# Reshaping a nanobody against a bacterial protein-disulfide isomerase

The starting design is a 113-residue nanobody that sits against a mostly helical face of a protein-disulfide isomerase from Chryseobacterium. Every structure and every effect on binding described here comes from computation, not experiment.

Target sequence: MSVLRIPVSPNDHVQGDPNTAKIVLVEYGDYQCPYCGHAFPLVKRFAEEHSDEVAFIFRNFPLTDSHEYAMAAATIAEAAGKQGKFWEMHDLIYNNQNMLNEDMLKECIKALKLDIHKVENDITTANLQDKIETDFEGGVRSGVNGTPSFFVNNQKWEDYDGTYDSFIDLLS

Starting nanobody: QVQLQESGGGLVQPGGSLRLSCAASGTTFSVLLLGWYRQAPGKERELVASIFLDDNTRYAESVEGRFTISRDNVKNTLYLQMNSLKPEDTAMYYCRDFLKGSWGQGTQVTVSS

Numbering runs sequentially along each chain, not by an antibody scheme. All three of the nanobody's binding loops, the CDRs, reach the target. Leu32 in CDR1 and Leu99 in CDR3 cover the target's helix around Thr75, while Phe52 in CDR2 rests among target Ile76, Ile109, Ile116, Val119 and Ile123. Beside this hydrophobic patch, target Glu120 takes a hydrogen bond from the binder's Ser50 and a salt bridge from its Arg58.

Each new design is made from, and compared with, the best so far, called the working design.

## 1. What does Leu53His do?

Prediction: The substitution is expected to be damaging. Leu53 lies against target Glu102 and Lys106, and with histidine the nanobody cannot be placed reliably. A more polar side chain may be a poor partner for the carbon stems of those residues.

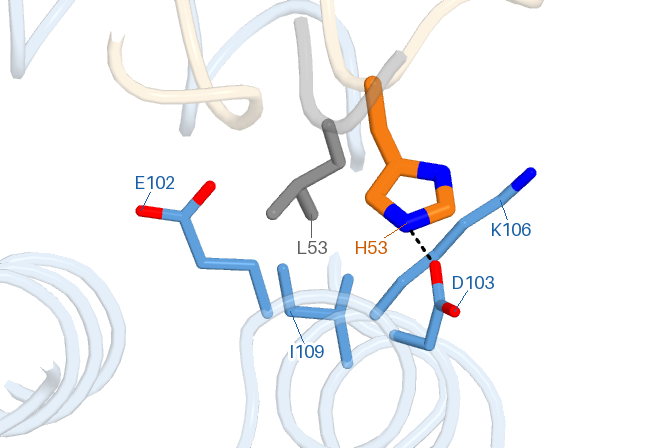
Leu53His near target Glu102 and Lys106, with the old side chain in gray, the new one in orange and target residues in blue. These views use one predicted model apiece and draw its polar contacts as dashes; the text follows the consensus of the predictions, so the two can differ.

## 2. How does Ser50Arg fare?

Prediction: Computed affinity falls sharply. Serine hydrogen-bonds to target Glu120, and although arginine offers a complementary charge, no dependable pose emerges. There is probably too little room for so long a side chain.

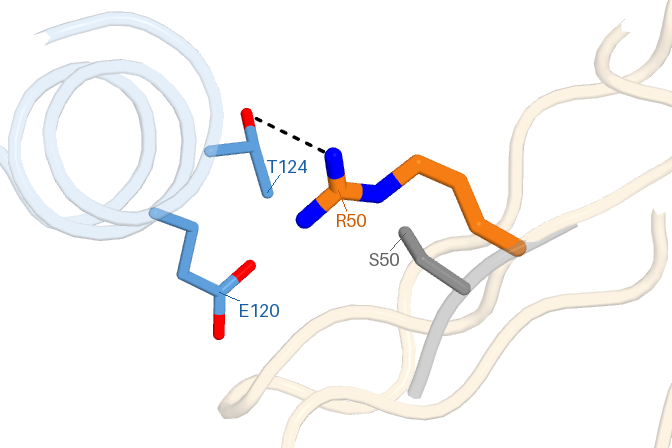
Ser50Arg with target Glu120 and Thr124.

## 3. What follows from Leu32Tyr with Arg58Ser?

Prediction: The pair is expected to be highly damaging. Leu32 touches target Thr75, Ile76 and Ile123, while Arg58 bonds to target Glu120 and Asn121. Both sites change at once and the resulting pose is uncertain, so neither substitution can take the blame alone.

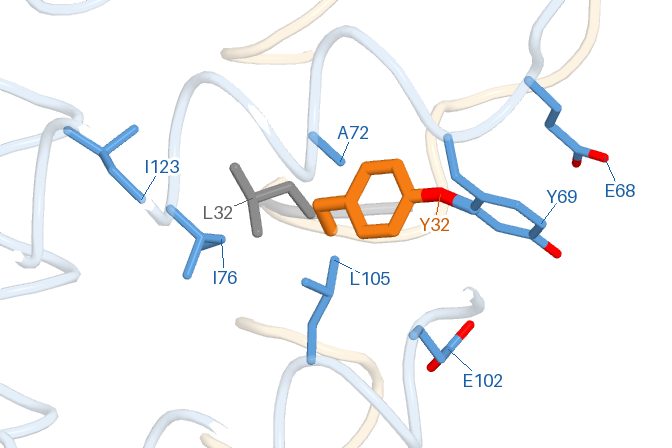
Leu32Tyr among target Ala72, Ile76, Leu105 and Ile123.

## 4. What is the effect of Phe52Asn?

Prediction: Modelled affinity falls. The phenylalanine ring covers the target's cluster of isoleucines and valine, whereas the asparagine design has no well-defined placement. A small polar amide likely makes a poor cover for that greasy surface.

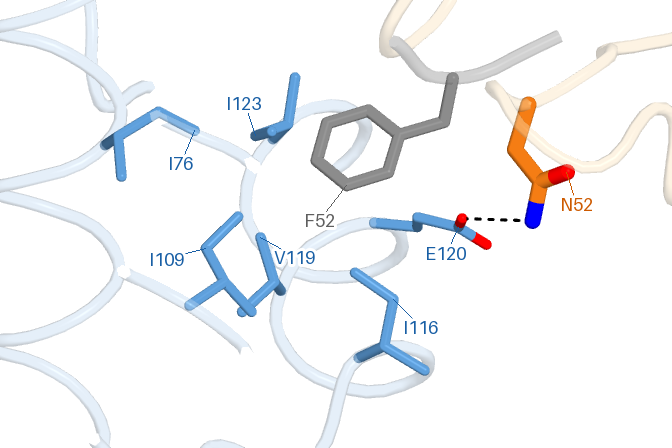
Phe52Asn with target Ile76, Ile109, Ile116, Val119 and Ile123.

## 5. How does Leu53Phe compare?

Prediction: The substitution is expected to be tolerated, with affinity about level. Phenylalanine keeps leucine's contacts with target Glu102 and Lys106 and also reaches Ile76, Leu105 and Ile109. The wider contact brings no clear benefit, so the working design keeps leucine.

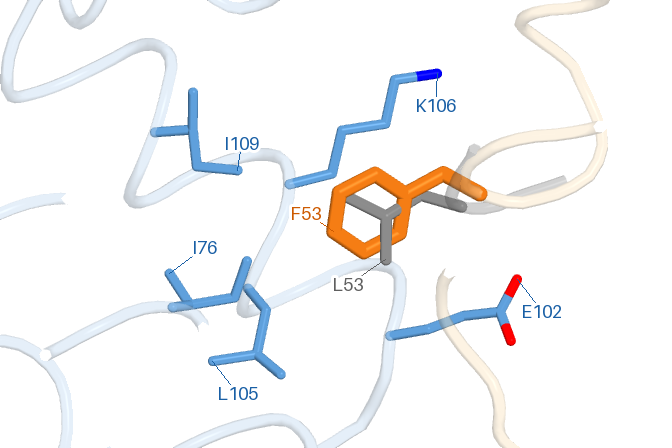
Leu53Phe beside target Ile76, Glu102, Leu105, Lys106 and Ile109.

## 6. What about Asp55His with Arg58Asn?

Prediction: Computed affinity falls steeply. In the working design, Asp55 leans on target Lys106 and Arg58 pairs with target Glu120. Replacing both leaves no trustworthy pose from which to separate their effects.

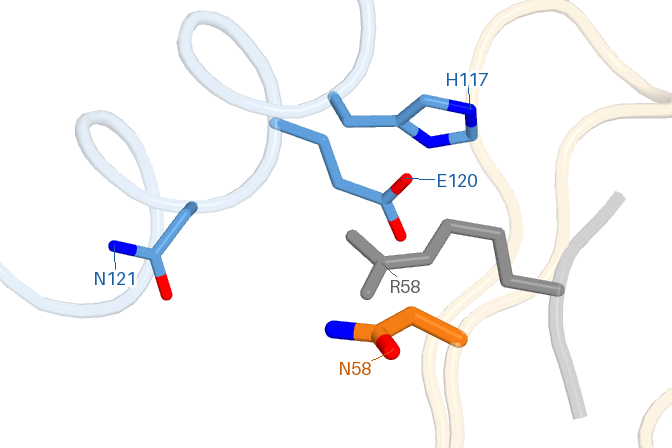
Arg58Asn near target His117, Glu120 and Asn121.

## 7. What do Asp54Glu and Asn56Asp do together?

Prediction: Modelled affinity rises greatly, and this becomes the working design. Binder position 54 stays close to the similarly charged target Glu102. Position 56, which only grazed target Ile116, now puts a negative charge near target Glu120, and the binder's Arg58 gains contact with target His117. Neighbouring acids usually repel, so these contacts do not explain a gain this large.

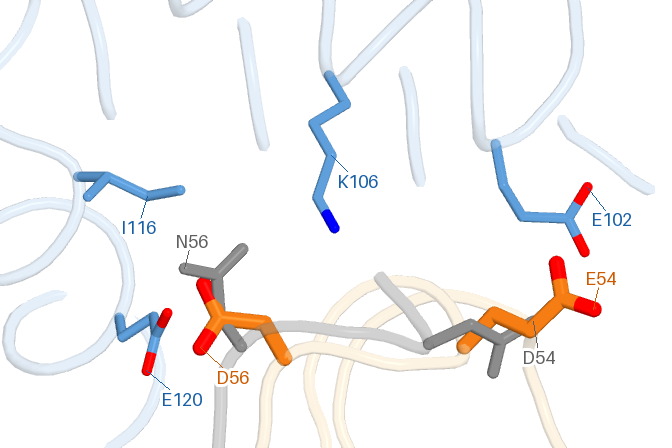
Asp54Glu and Asn56Asp with target Glu102, Lys106, Ile116 and Glu120.

## 8. What happens with Leu32Trp?

Prediction: The change is expected to be damaging. Leucine touches target Ala72, Thr75, Ile76 and Ile123. Tryptophan keeps Ile76 but trades the rest for Leu105, Lys106, Ile109 and a hydrogen bond to Glu102. The binder's Phe52 meanwhile loses target Ile76 and Ile109, suggesting that the two rings compete for the same surface.

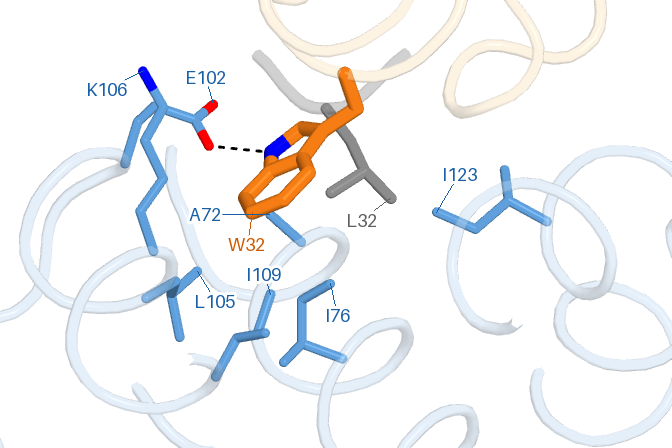
Leu32Trp among target Ile76, Glu102, Leu105, Lys106 and Ile109.

## 9. How do Phe52Tyr and Glu54Val fare?

Prediction: Computed affinity falls a long way. Tyrosine adds a hydroxyl where Phe52 meets the target's hydrophobic patch, and valine removes the acid near target Glu102. Burying that hydroxyl could be costly, but the pose is unresolved and either substitution may be responsible.

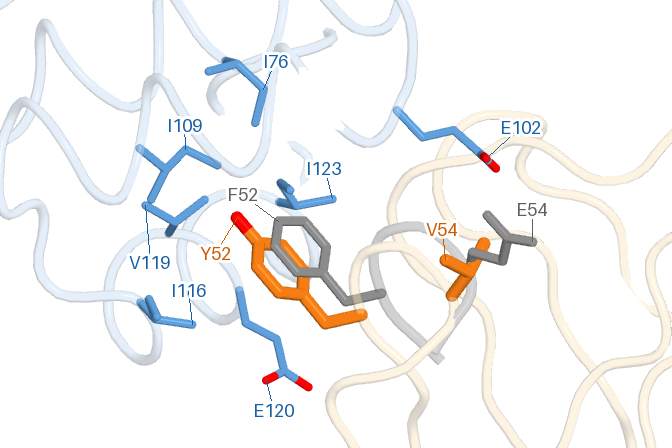
Phe52Tyr and Glu54Val with target Ile76, Glu102, Ile109, Ile116 and Val119.

## 10. What comes of Val31Ile with Asp56Ser?

Prediction: Together they are expected to be severely damaging. Isoleucine retains valine's contacts with target Tyr69 and Glu102 and adds Ala72. Serine removes the charge near target Glu120 and only brushes that residue and Ile116, while target Ile76 changes partner from the binder's Phe52 to Leu53. These modest shifts leave the size of the loss unexplained.

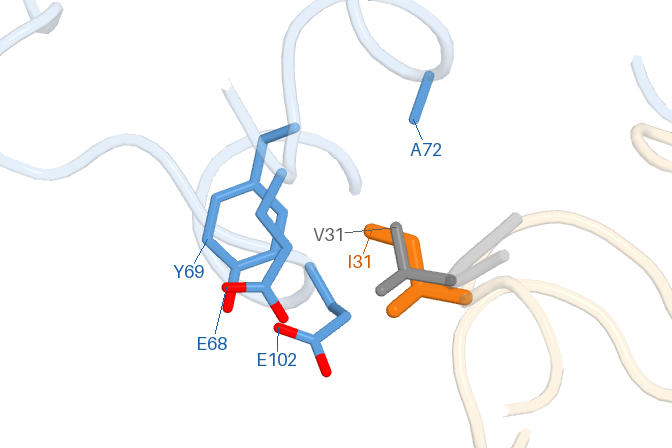
Val31Ile beside target Glu68, Tyr69, Ala72 and Glu102.

## 11. What is the effect of Leu53Asn with Glu54Arg?

Prediction: Modelled affinity falls. Asn53 keeps leucine's contacts with target Glu102 and Lys106 and adds a hydrogen bond to Asp103. Arg54 replaces a like-charge pairing with salt bridges to target Glu102 and Asp103. The contacts look attractive and do not account for the result, though polar bonds do not always repay the cost of shedding water.

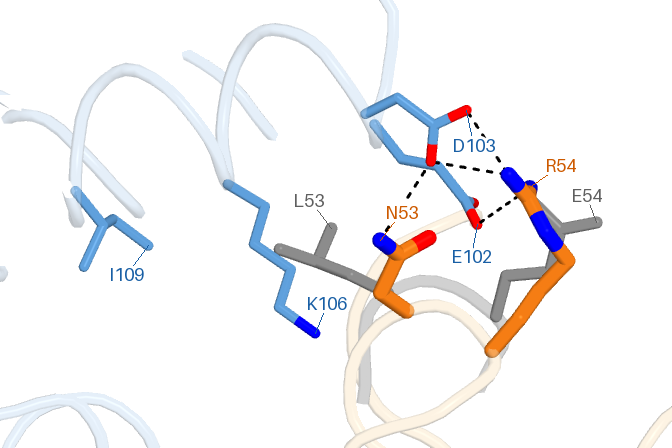
Leu53Asn and Glu54Arg near target Glu102, Asp103 and Lys106.

## 12. What does Phe29Asp do?

Prediction: The substitution is expected to be advantageous, and it joins the working design. Phe29 has no lasting contact with the target. Aspartate hydrogen-bonds to target Tyr69 and the backbone of Glu102 and touches Asn101, though it lies near the acidic Asp103.

The nanobody also shifts. Its Ser30 now hydrogen-bonds to target Asp103 and its Leu32 backbone to target Glu102, while Val31 leaves target Tyr69 and Leu32 leaves target Ala72 and Thr75. The new polar network plausibly outweighs the lost packing.

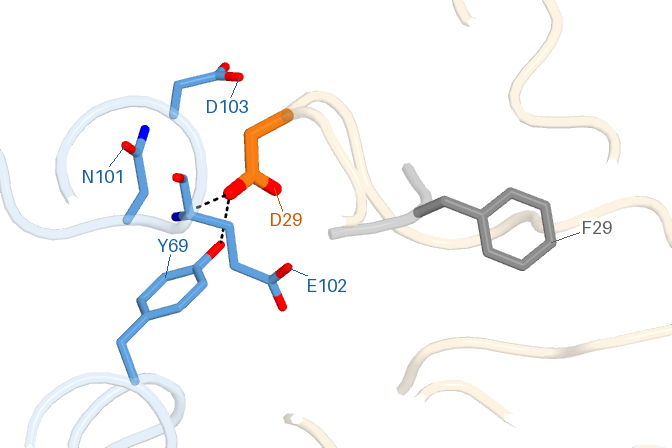
Phe29Asp with target Tyr69, Asn101, Glu102 and Asp103, the old binder overlaid on the new pose.

## 13. How does Phe52Ile compare?

Prediction: Computed affinity falls sharply. In the shifted pose, Phe52 contacts target Ile116, Val119 and Glu120, of which isoleucine reaches only Glu120. The binder's Glu54 also loses a salt bridge to target Lys106, and Asp56 parts from target Ile116. Being hydrophobic seems insufficient here without the ring's reach and shape.

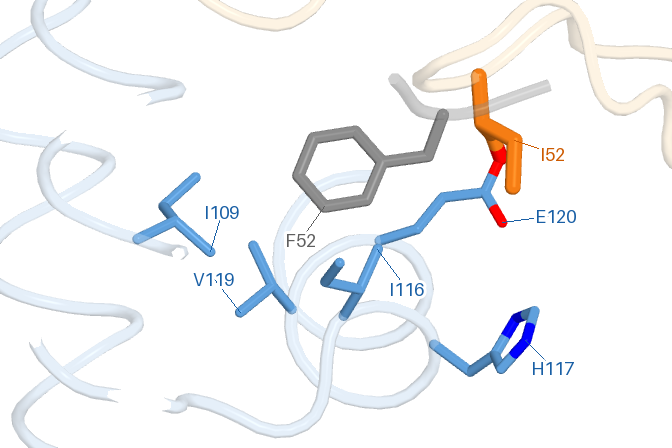
Phe52Ile beside target Ile116, Val119 and Glu120.

## 14. What about Leu32Ile with Arg58Lys?

Prediction: This pair is expected to be damaging. Ile32 preserves leucine's contacts with target Glu102 and Lys106 and adds Leu105. Lys58 stays against target Glu120 but lacks arginine's hydrogen bond to Asn121. Elsewhere, the binder's Asp29 slips from target Asn101, its Asp56 leaves target His117, and its Arg71 nears the like charge of target Lys106. Several small costs may be adding up.

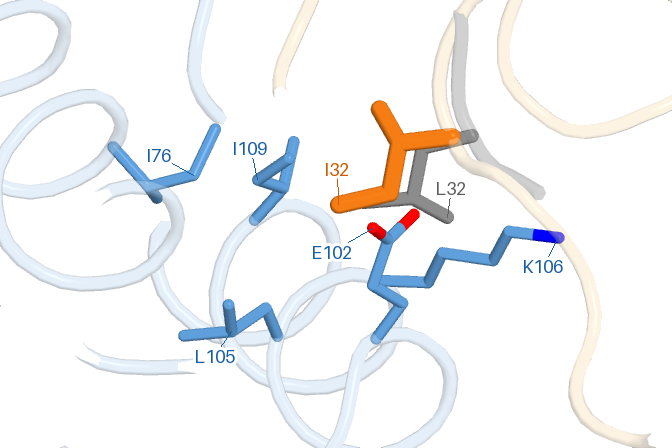
Leu32Ile with target Glu102, Leu105 and Lys106.

## 15. What happens with Asp29Thr?

Prediction: Modelled affinity falls. Threonine only skims target Glu102, giving up aspartate's hydrogen bonds to that residue's backbone and to Tyr69. The bonds between binder Ser30 and target Asp103 go too, suggesting that Asp29 holds this stretch of CDR1 in place.

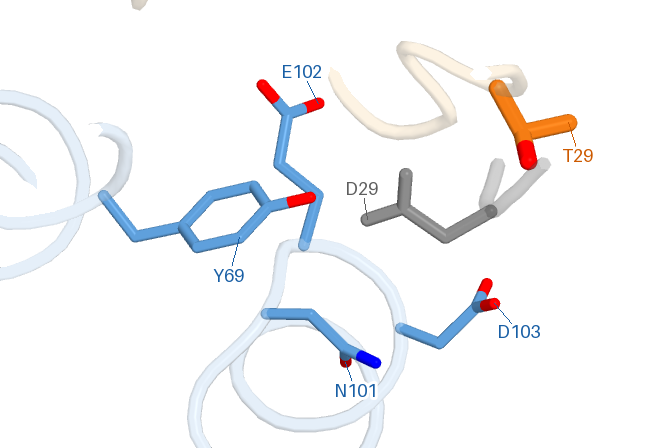
Asp29Thr near target Tyr69, Asn101, Glu102 and Asp103.

## 16. What follows from Leu32His with Thr57Tyr?

Prediction: The combination is expected to be very damaging. Leu32 nestles against target Glu102 and Lys106, while Thr57 makes only glancing contact with target His117 and Glu120. With polar rings at both positions, the nanobody has no convincing placement, and the cause remains open.

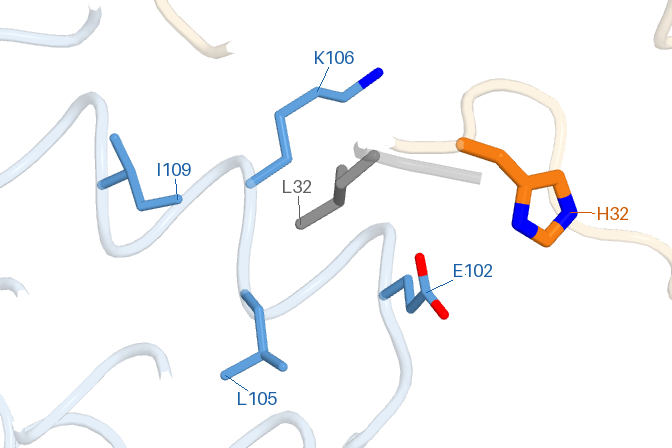
Leu32His with target Glu102, Leu105, Lys106 and Ile109, the variant overlaid on the earlier design's pose.

## 17. How does Arg58Ile fare?

Prediction: Computed affinity rises, and the working design takes on the substitution. Isoleucine gives up arginine's hydrogen bond to target Asn121 but still touches it and Glu120, adding contact with His117 and a hydrogen bond from its own backbone to Glu120. The binder's Phe98 also reaches target Ile123. A compact nonpolar side chain may let the nanobody settle closer to this helix.

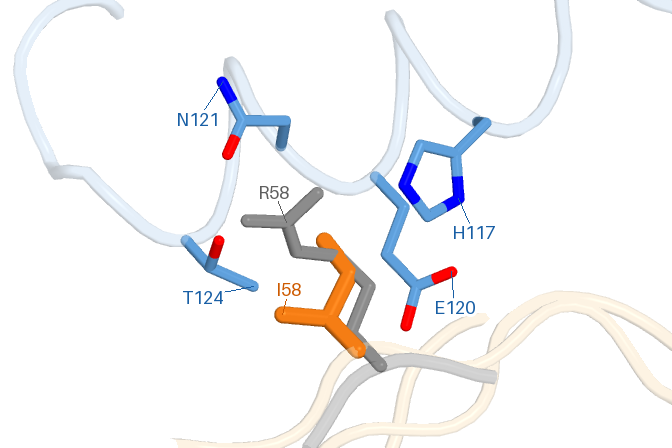
Arg58Ile beside target His117, Glu120, Asn121 and Thr124.

## 18. What do Ser50Tyr and Thr57His do together?

Prediction: Modelled affinity falls heavily. Ser50 hydrogen-bonds to target Glu120 and Thr57 sits at the fringe of the interface, but their replacements yield no reliable pose. Crowding at position 50 would fit the Ser50Arg result, although His57 may contribute.

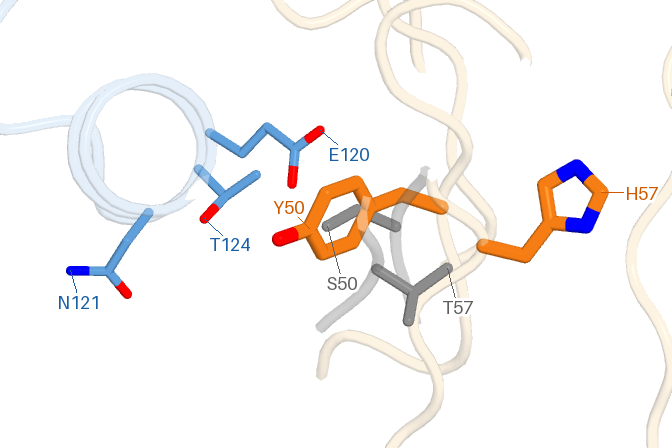
Ser50Tyr and Thr57His with target Glu120, Asn121 and Thr124.

## What this target wants from a binder

The best design is design 17, which carries Phe29Asp, Asp54Glu, Asn56Asp and Arg58Ile. Its predicted affinity is far above that of the starting nanobody, and its interface is modelled with confidence.

Final nanobody: QVQLQESGGGLVQPGGSLRLSCAASGTTDSVLLLGWYRQAPGKERELVASIFLEDDTIYAESVEGRFTISRDNVKNTLYLQMNSLKPEDTAMYYCRDFLKGSWGQGTQVTVSS

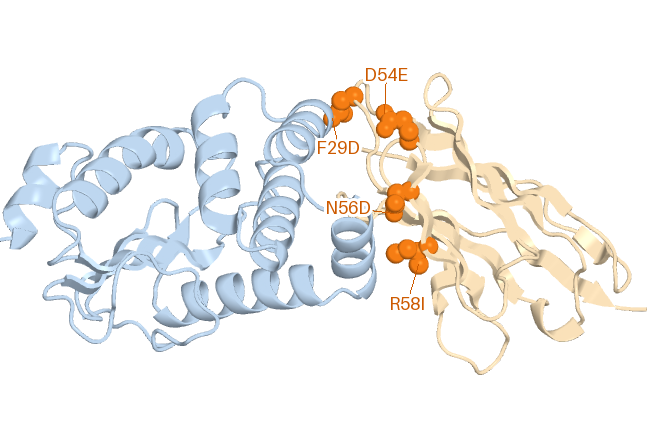
The whole final complex, with the target in pale blue, the binder in pale orange and the side chains that differ from the start as orange spheres.

The predictions favor a hydrophobic centre. The binder's Phe52 covers target Ile116 and Val119, and neither asparagine nor isoleucine matches it. Binder Leu33, Phe98 and Leu99 gather around target Ile123, though none is varied here. Position 53 suits a nonpolar side chain, either leucine or phenylalanine. Leucine remains the choice at 32, where only tryptophan is tested in isolation.

Around that centre, the predictions favor compact side chains that allow hydrogen bonding: aspartate at 29 for target Tyr69 and the Glu102 backbone, serine at 50 for target Glu120, and isoleucine at 58 along the target's helix from His117 to Asn121. They also favor the binder's Glu54 and Asp56 as a pair, which end up bonded to target Lys106 and His117 respectively.

They argue against bulk at binder position 50, large rings at 32 and the loss of the ring at 52. They also caution against designing by charge alone: although this face of the target is rich in acids, both designs that introduce an arginine lose predicted affinity.